Editing a minibinder against an Actinomyces recombinase domain

The target is a resolvase/invertase-type recombinase catalytic domain-containing protein from Actinomyces.

Target sequence: MHTPEEIIIPGSRAIGYRRIIPDDSIASISRCCQQYSLNNIGLYYDLPDETAGIDRALHVAASPANNIRYLITPTIDHPTGGSQERYHRLIGALAATGLGLIITKPEPTLITVRSNT

Starting binder sequence: KVLEYDKKEKEFYIDKEGLRTAIPAEALSTKENYELIKEQVIKDFRVFLGKEDEKVDKELEEALEEAYEIVQNQ

Structure prediction before any mutation:
Amino acid sequence: MHTPEEIIIPGSRAIGYRRIIPDDSIASISRCCQQYSLNNIGLYYDLPDETAGIDRALHVAASPANNIRYLITPTIDHPTGGSQERYHRLIGALAATGLGLIITKPEPTLITVRSNT
Amino acid sequence: KVLEYDKKEKEFYIDKEGLRTAIPAEALSTKENYELIKEQVIKDFRVFLGKEDEKVDKELEEALEEAYEIVQNQ
Repeated sequence: MHTPEEIIIPGSRAIGYRRIIPDDSIASISRCCQQYSLNNIGLYYDLPDETAGIDRALHVAASPANNIRYLITPTIDHPTGGSQERYHRLIGALAATGLGLIITKPEPTLITVRSNT
Repeated sequence: KVLEYDKKEKEFYIDKEGLRTAIPAEALSTKENYELIKEQVIKDFRVFLGKEDEKVDKELEEALEEAYEIVQNQ
């Protein structure tokens, strides 16, 4: 349901999200921001079994006043925890807000989700 | 000030070196989680800075310790 041909827009405001797992997730987010000149205004965390961080990140990103275009995360498993239910909720949130999702591993990939209205 | 606490949202923010890091207060509920968060936040800042900076590390440690104490006193 995404359109990988869309372009990551330089200078856009973004927030990063990662779960605390043993990997180099923050390095990939940092490189992505440098590569595309993204203005990362916040980094949100969750412990492996928690969702407050991703819920808060989506809430902040949904506010028009914050003018956030992208949520940046290493893999889809970070915001979803491998849960199909949370994957569907994430996709629904992206569709409702128009927020772009950038998956940074193995290389930055932009995912946009169109509303089905 | 490096550390901010939004009591309504129950979330801490650490603003340092142009990076605003948000940590839910619930994540700091135990000493084990606090130590894990502290280690990871310090490592993340080193990556963003591209270097180890003892002053930044110390400021982050102090901010996270303050956040932990706030959670324990609620």

Nothing here is measured in a lab: all structures and binding effects are computational predictions.

The first design, Arg20Phe/Leu36Glu, is predicted to impair binding. In the parent sequence, the binder's Arg20 makes a backbone hydrogen bond with the target's Leu43, and its Leu36 rests against the target's Ile20. The edited binder cannot be placed reliably. A charge beside that greasy isoleucine may be costly, but either edit could be responsible.

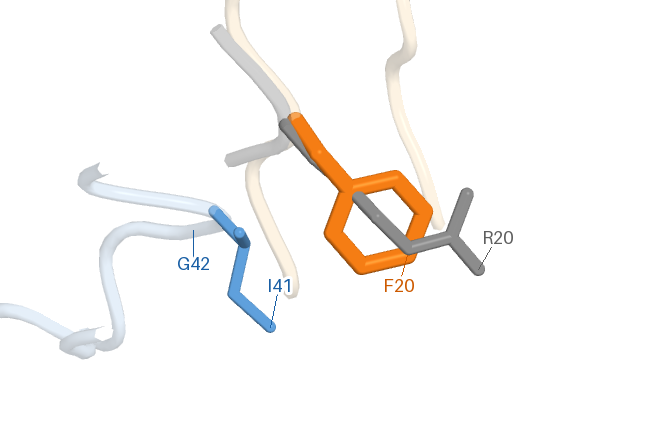
Arg20Phe near the target's Ile41 and Gly42, with the old side chain in gray, the new one in orange and target residues in blue. In every panel, a dashed line is a polar contact in that particular model; the text follows the consensus of the predictions, so the two can differ.

Tyr13Arg/Pro24Asp comes out far behind in the prediction. Originally, the binder's Tyr13 hydrogen bonds to the target's Arg56 and its Pro24 touches the target's Ala52. Arginine at 13 might repel Arg56, though the new placement is too uncertain to tell.

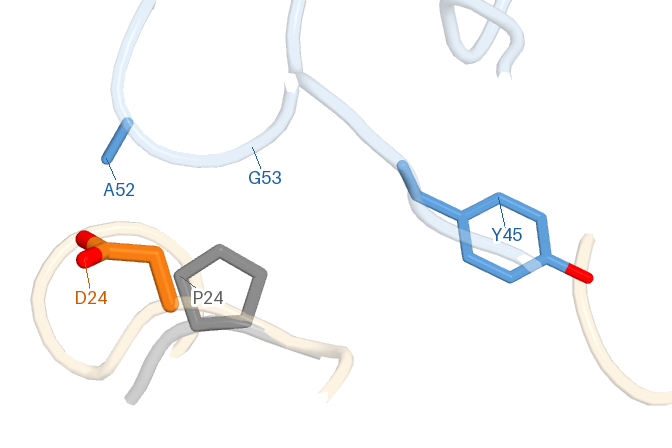
Pro24Asp near the target's Tyr45, Ala52 and Gly53.

With Glu11Lys/Ile37Arg, predicted binding falls sharply. The binder's Glu11 forms a salt bridge with the target's Arg56, while its Ile37 lies against the target's Ile20 and Leu47. No dependable arrangement emerges after the edits. Positive charges plausibly suit neither an arginine neighbor nor a hydrophobic patch.

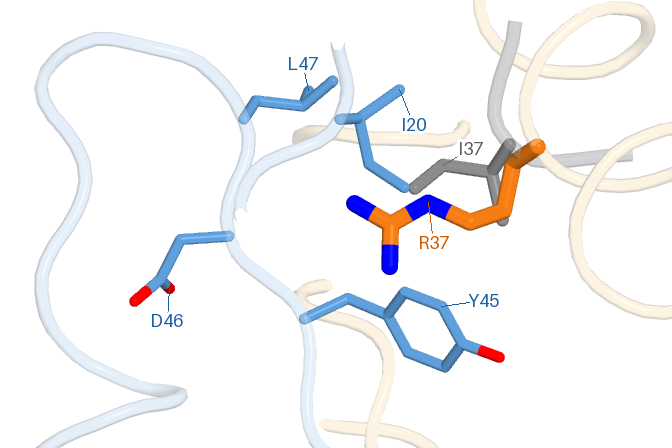
Ile37Arg near the target's Ile20, Tyr45 and Leu47.

Glu11Val/Pro24Asp is predicted to improve binding greatly. On the binder's second strand, Val11 gives up the salt bridge to the target's Arg56 but stays against its side chain. On the third strand, Asp24 keeps proline's contact with the target's Ala52 and makes its own salt bridge to Arg56. The arginine thus has a nonpolar neighbor and a new charged partner, a likely benefit that cannot be divided between the edits. Asp24's earlier poor showing now seems more attributable to Tyr13Arg. This design becomes the parent sequence.

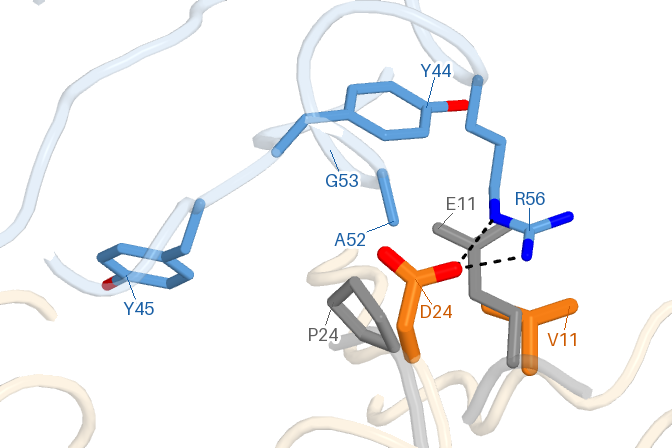
Glu11Val and Pro24Asp around the target's Ala52 and Arg56.

Lys43Tyr/Asp44Leu lands far behind the new parent in the prediction. In the binder's second helix, Lys43 hydrogen bonds to the backbone of the target's Asp24, and Asp44 makes a salt bridge with the target's Arg18 and hydrogen bonds to its Tyr45 and Ile26. With both replaced, the binder sits differently, with the new residues by the target's Ile76. The polar contacts probably help hold the original position.

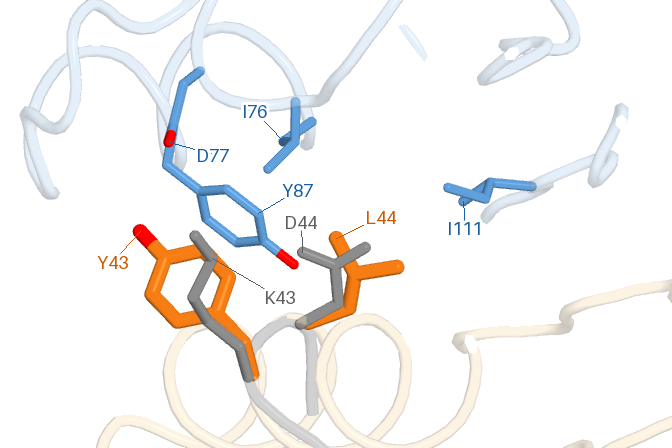
Lys43Tyr and Asp44Leu near the target's Ile76, Tyr87 and Ile111, with the old binder laid onto the new pose.

Ala27Phe is predicted to impair binding. Alanine, in the binder's first helix, only grazes the target's Leu47 and Glu50, whereas the ring presses against both and reaches Asp46. Elsewhere, the binder's Lys43 and Asp44 lose hydrogen bonds to the target's backbone. The contacts do not clearly explain the result, but more contact alone is evidently not enough.

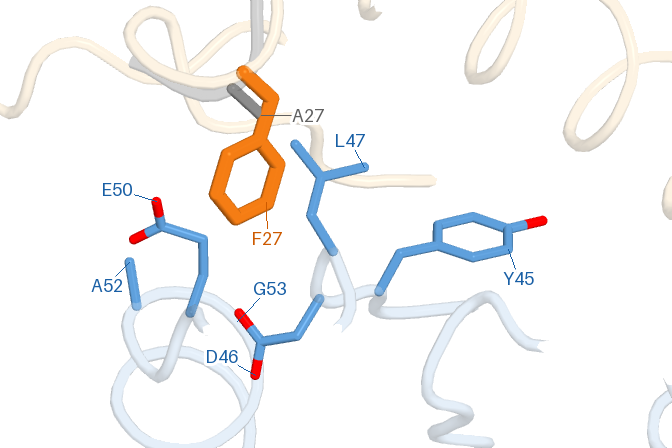
Ala27Phe beside the target's Asp46, Leu47 and Glu50.

Leu36Lys/Val47Ile brings a large drop in predicted binding. The binder's Ile47 meets the target's Ile26 and Ala27 just as valine does. Lys36, however, loses leucine's contact with the target's Ile20 and finds no lasting replacement. Both charged residues tried at 36 have fared poorly, suggesting a hydrophobic preference, though neither was tried alone.

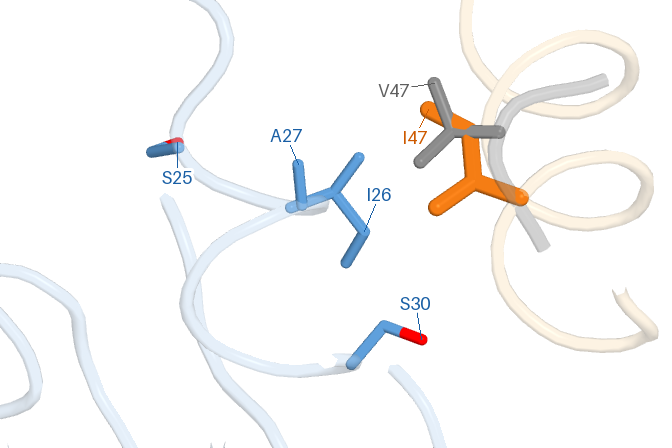
Val47Ile beside the target's Ile26 and Ala27.

Asp24Tyr is predicted to impair binding severely. The binder's tyrosine lies against the target's Arg56 and hydrogen bonds to it, but the salt bridge and the contact with the target's Ala52 are gone. This single edit suggests that a compact, negative side chain suits the spot much better than a large, neutral one.

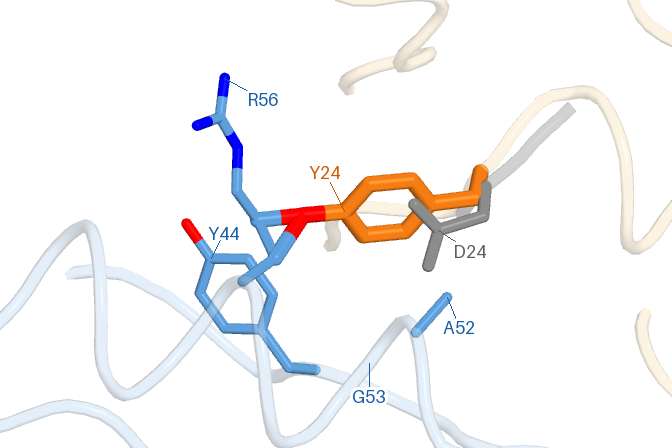
Asp24Tyr near the target's Ala52 and Arg56.

The prediction puts Asn33Lys/Val47Leu far behind. The binder's Lys33 keeps asparagine's contact with the target's Leu47 and adds a salt bridge to its Glu50. At binder position 47, leucine touches the target's Ile26 and Ala27, as valine does. The local changes look harmless, but the binder's Leu36 loses the target's Ile20, perhaps reflecting a shift in the helix.

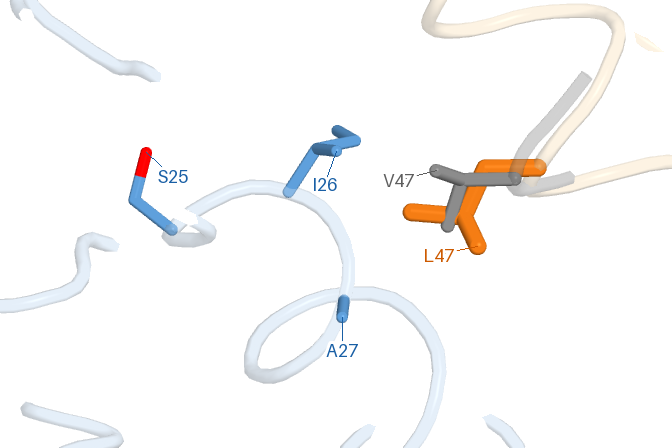
Val47Leu beside the target's Ser25, Ile26 and Ala27.

Arg20Tyr/Ile37Leu also does much worse in the prediction. The binder's Tyr20 preserves the backbone hydrogen bond with the target's Leu43, while position 37 trades contact with the target's Leu47 for its Ile20. Leucine and isoleucine branch differently, which may matter here, but the edit at 20 could equally be the cause.

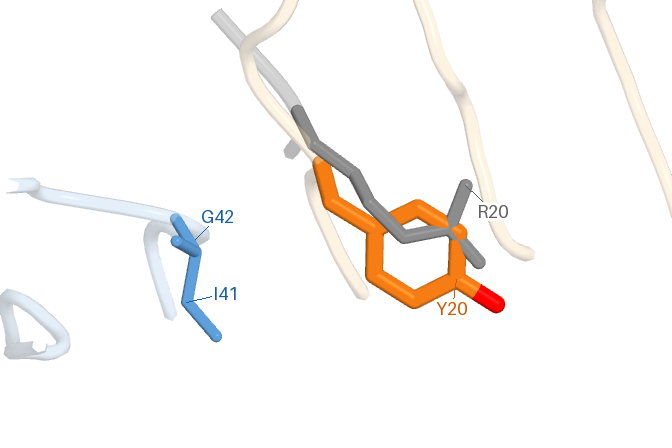
Arg20Tyr near the target's Ile41 and Gly42.

Thr21Ala/Ala27Phe comes out ahead in the prediction. Phe27 again spreads over the target's Asp46, Leu47 and Glu50. On the binder's third strand, Ala21 only brushes the target's Tyr45, which threonine lies against, and the binder's Ile23 now reaches that ring. Since Ala27Phe alone fell behind the same parent, Thr21Ala makes the difference in this background, perhaps by letting the binder settle around the phenylalanine. Both edits enter the parent sequence.

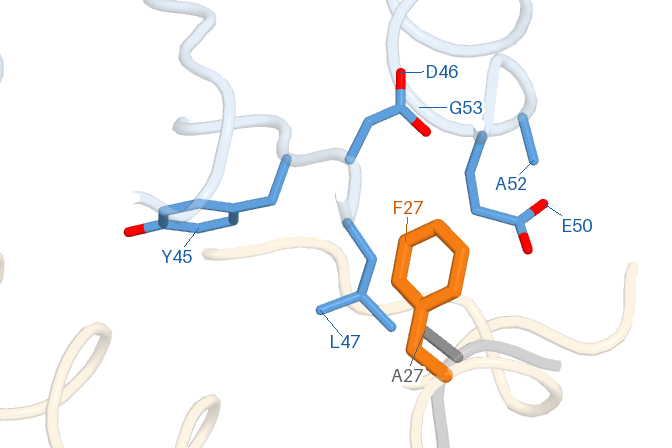
Ala27Phe beside the target's Tyr45, Asp46, Leu47 and Glu50.

Glu26Arg/Phe27Val is predicted to impair binding heavily. At binder position 26, a like-charge encounter with the target's Glu50 becomes a salt bridge. But Val27 retains only the target's Leu47 from the ring's contacts, and the binder's Ile23 and Ile37 lose the target's Tyr45 and Leu47, respectively. The lost packing may outweigh the better charge match.

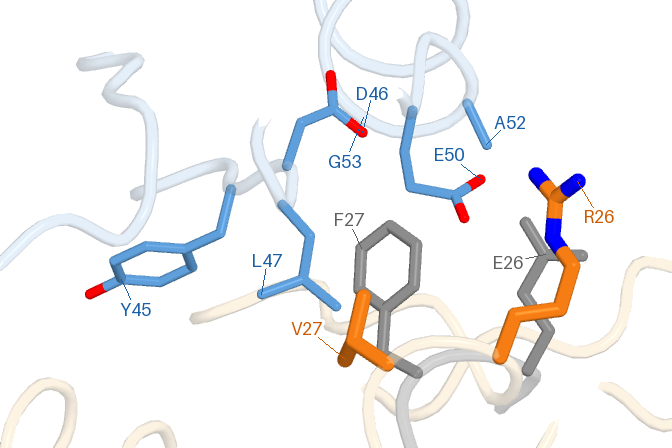
Glu26Arg and Phe27Val near the target's Asp46, Leu47 and Glu50.

For Arg20Gln/Ile37Tyr, predicted binding is far poorer. The parent's Arg20 pairs with the backbone of the target's Leu43, and its Ile37 touches the target's Ile20 and Leu47. The edited binder has no trustworthy placement. Tyrosine may be too bulky at 37, but new contacts cannot be assessed.

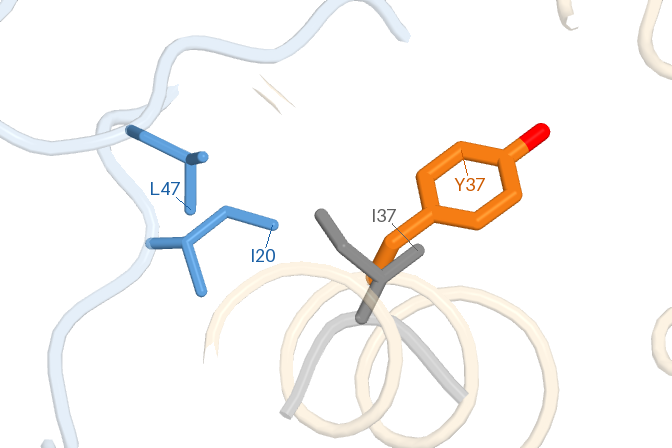
Ile37Tyr near the target's Ile20 and Leu47, with the variant laid onto the earlier design's pose.

Ala22Leu/Phe48Tyr trails the parent by a wide margin in the prediction. The binder's Leu22 keeps alanine's contacts with the target's Leu43 and Tyr44 and adds Gly42. The parent's Phe48 nestles among the target's Ile26, Ile29, Ser30, Cys33, Asn40 and Leu43. Of these, tyrosine keeps only Ser30, while gaining a hydrogen bond to the target's Gln34. Its hydroxyl may fit poorly in this largely nonpolar pocket.

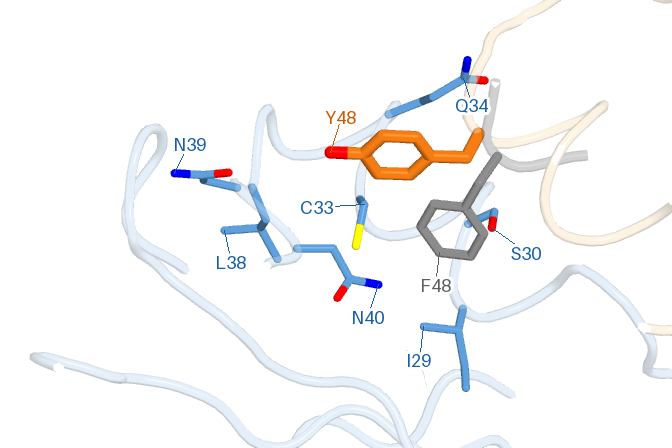
Phe48Tyr near the target's Ile29, Ser30, Cys33 and Gln34.

Lys43Gln/Phe48Tyr is predicted to weaken binding. The binder's Gln43 swaps lysine's hydrogen bond to the backbone of the target's Asp23 for contact with its Ile26. Tyr48 touches the target's Cys33 and Asn40 and hydrogen bonds to Gln34 and Asn40, but again misses Ile26, Ile29 and Leu43. That repeated loss points toward the tyrosine without isolating it.

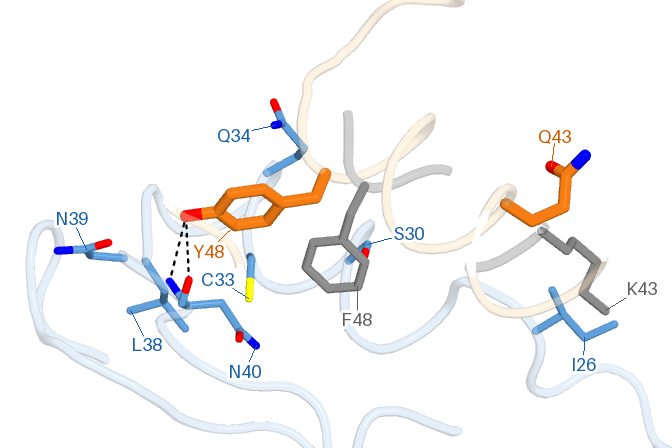
Lys43Gln and Phe48Tyr near the target's Ile26, Cys33, Gln34 and Asn40.

Ala22Ile is predicted to improve binding. The binder's isoleucine keeps the backbone hydrogen bond with the target's Leu43 and the contact with its Tyr44, and now also lies against Gly42 and Leu43. Its branched side chain suits a strand and probably covers this surface better than alanine. Leucine made similar contacts, but its pairing with Phe48Tyr prevents a fair comparison. The edit is kept.

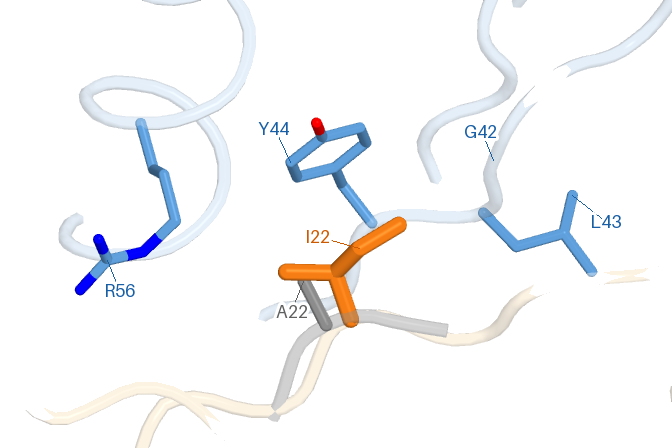
Ala22Ile beside the target's Gly42, Leu43 and Tyr44.

The best design overall carries Glu11Val/Thr21Ala/Ala22Ile/Pro24Asp/Ala27Phe. It comes out far ahead of the start in the prediction, with a confidently modelled interface.

Final binder sequence: KVLEYDKKEKVFYIDKEGLRAIIDAEFLSTKENYELIKEQVIKDFRVFLGKEDEKVDKELEEALEEAYEIVQNQ

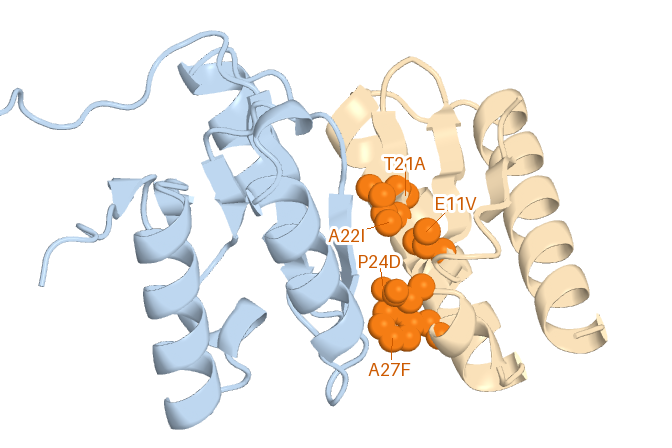
The final complex, with the target in pale blue, the binder in pale orange and side chains that differ from the start as orange spheres.

The predictions favor a binder whose third strand pairs with the backbone of the target's Leu43 through positions 20 and 22, with isoleucine at 22 covering the target's Tyr44. Around the target's Arg56, they favor acidic side chains at binder positions 9 and 24, with valine at 11. Phenylalanine at 27 suits the target's Asp46, Leu47 and Glu50 when the binder also has a small alanine at 21.

Along the binder's second helix, the favored pattern is hydrophobic Leu36 and Ile37 at the target's Ile20 and Leu47, and acidic Asp44 at its Arg18 and Tyr45. Further along, compact Val47 meets the target's Ile26 and Ala27, and Phe48 fills the pocket by its Ile29 and Cys33.

The predictions disfavor tyrosine at binder position 24. With less certainty, because these edits came in pairs, they also argue against positive charges near the target's Arg56, and against binder edits that put charges at 36 or 37, replace Arg20 or Asp44, enlarge Val47 or add a hydroxyl at 48. Neither new salt bridge to the target's Glu50 came with better predicted binding, so such bridges look like a poor trade for existing packing.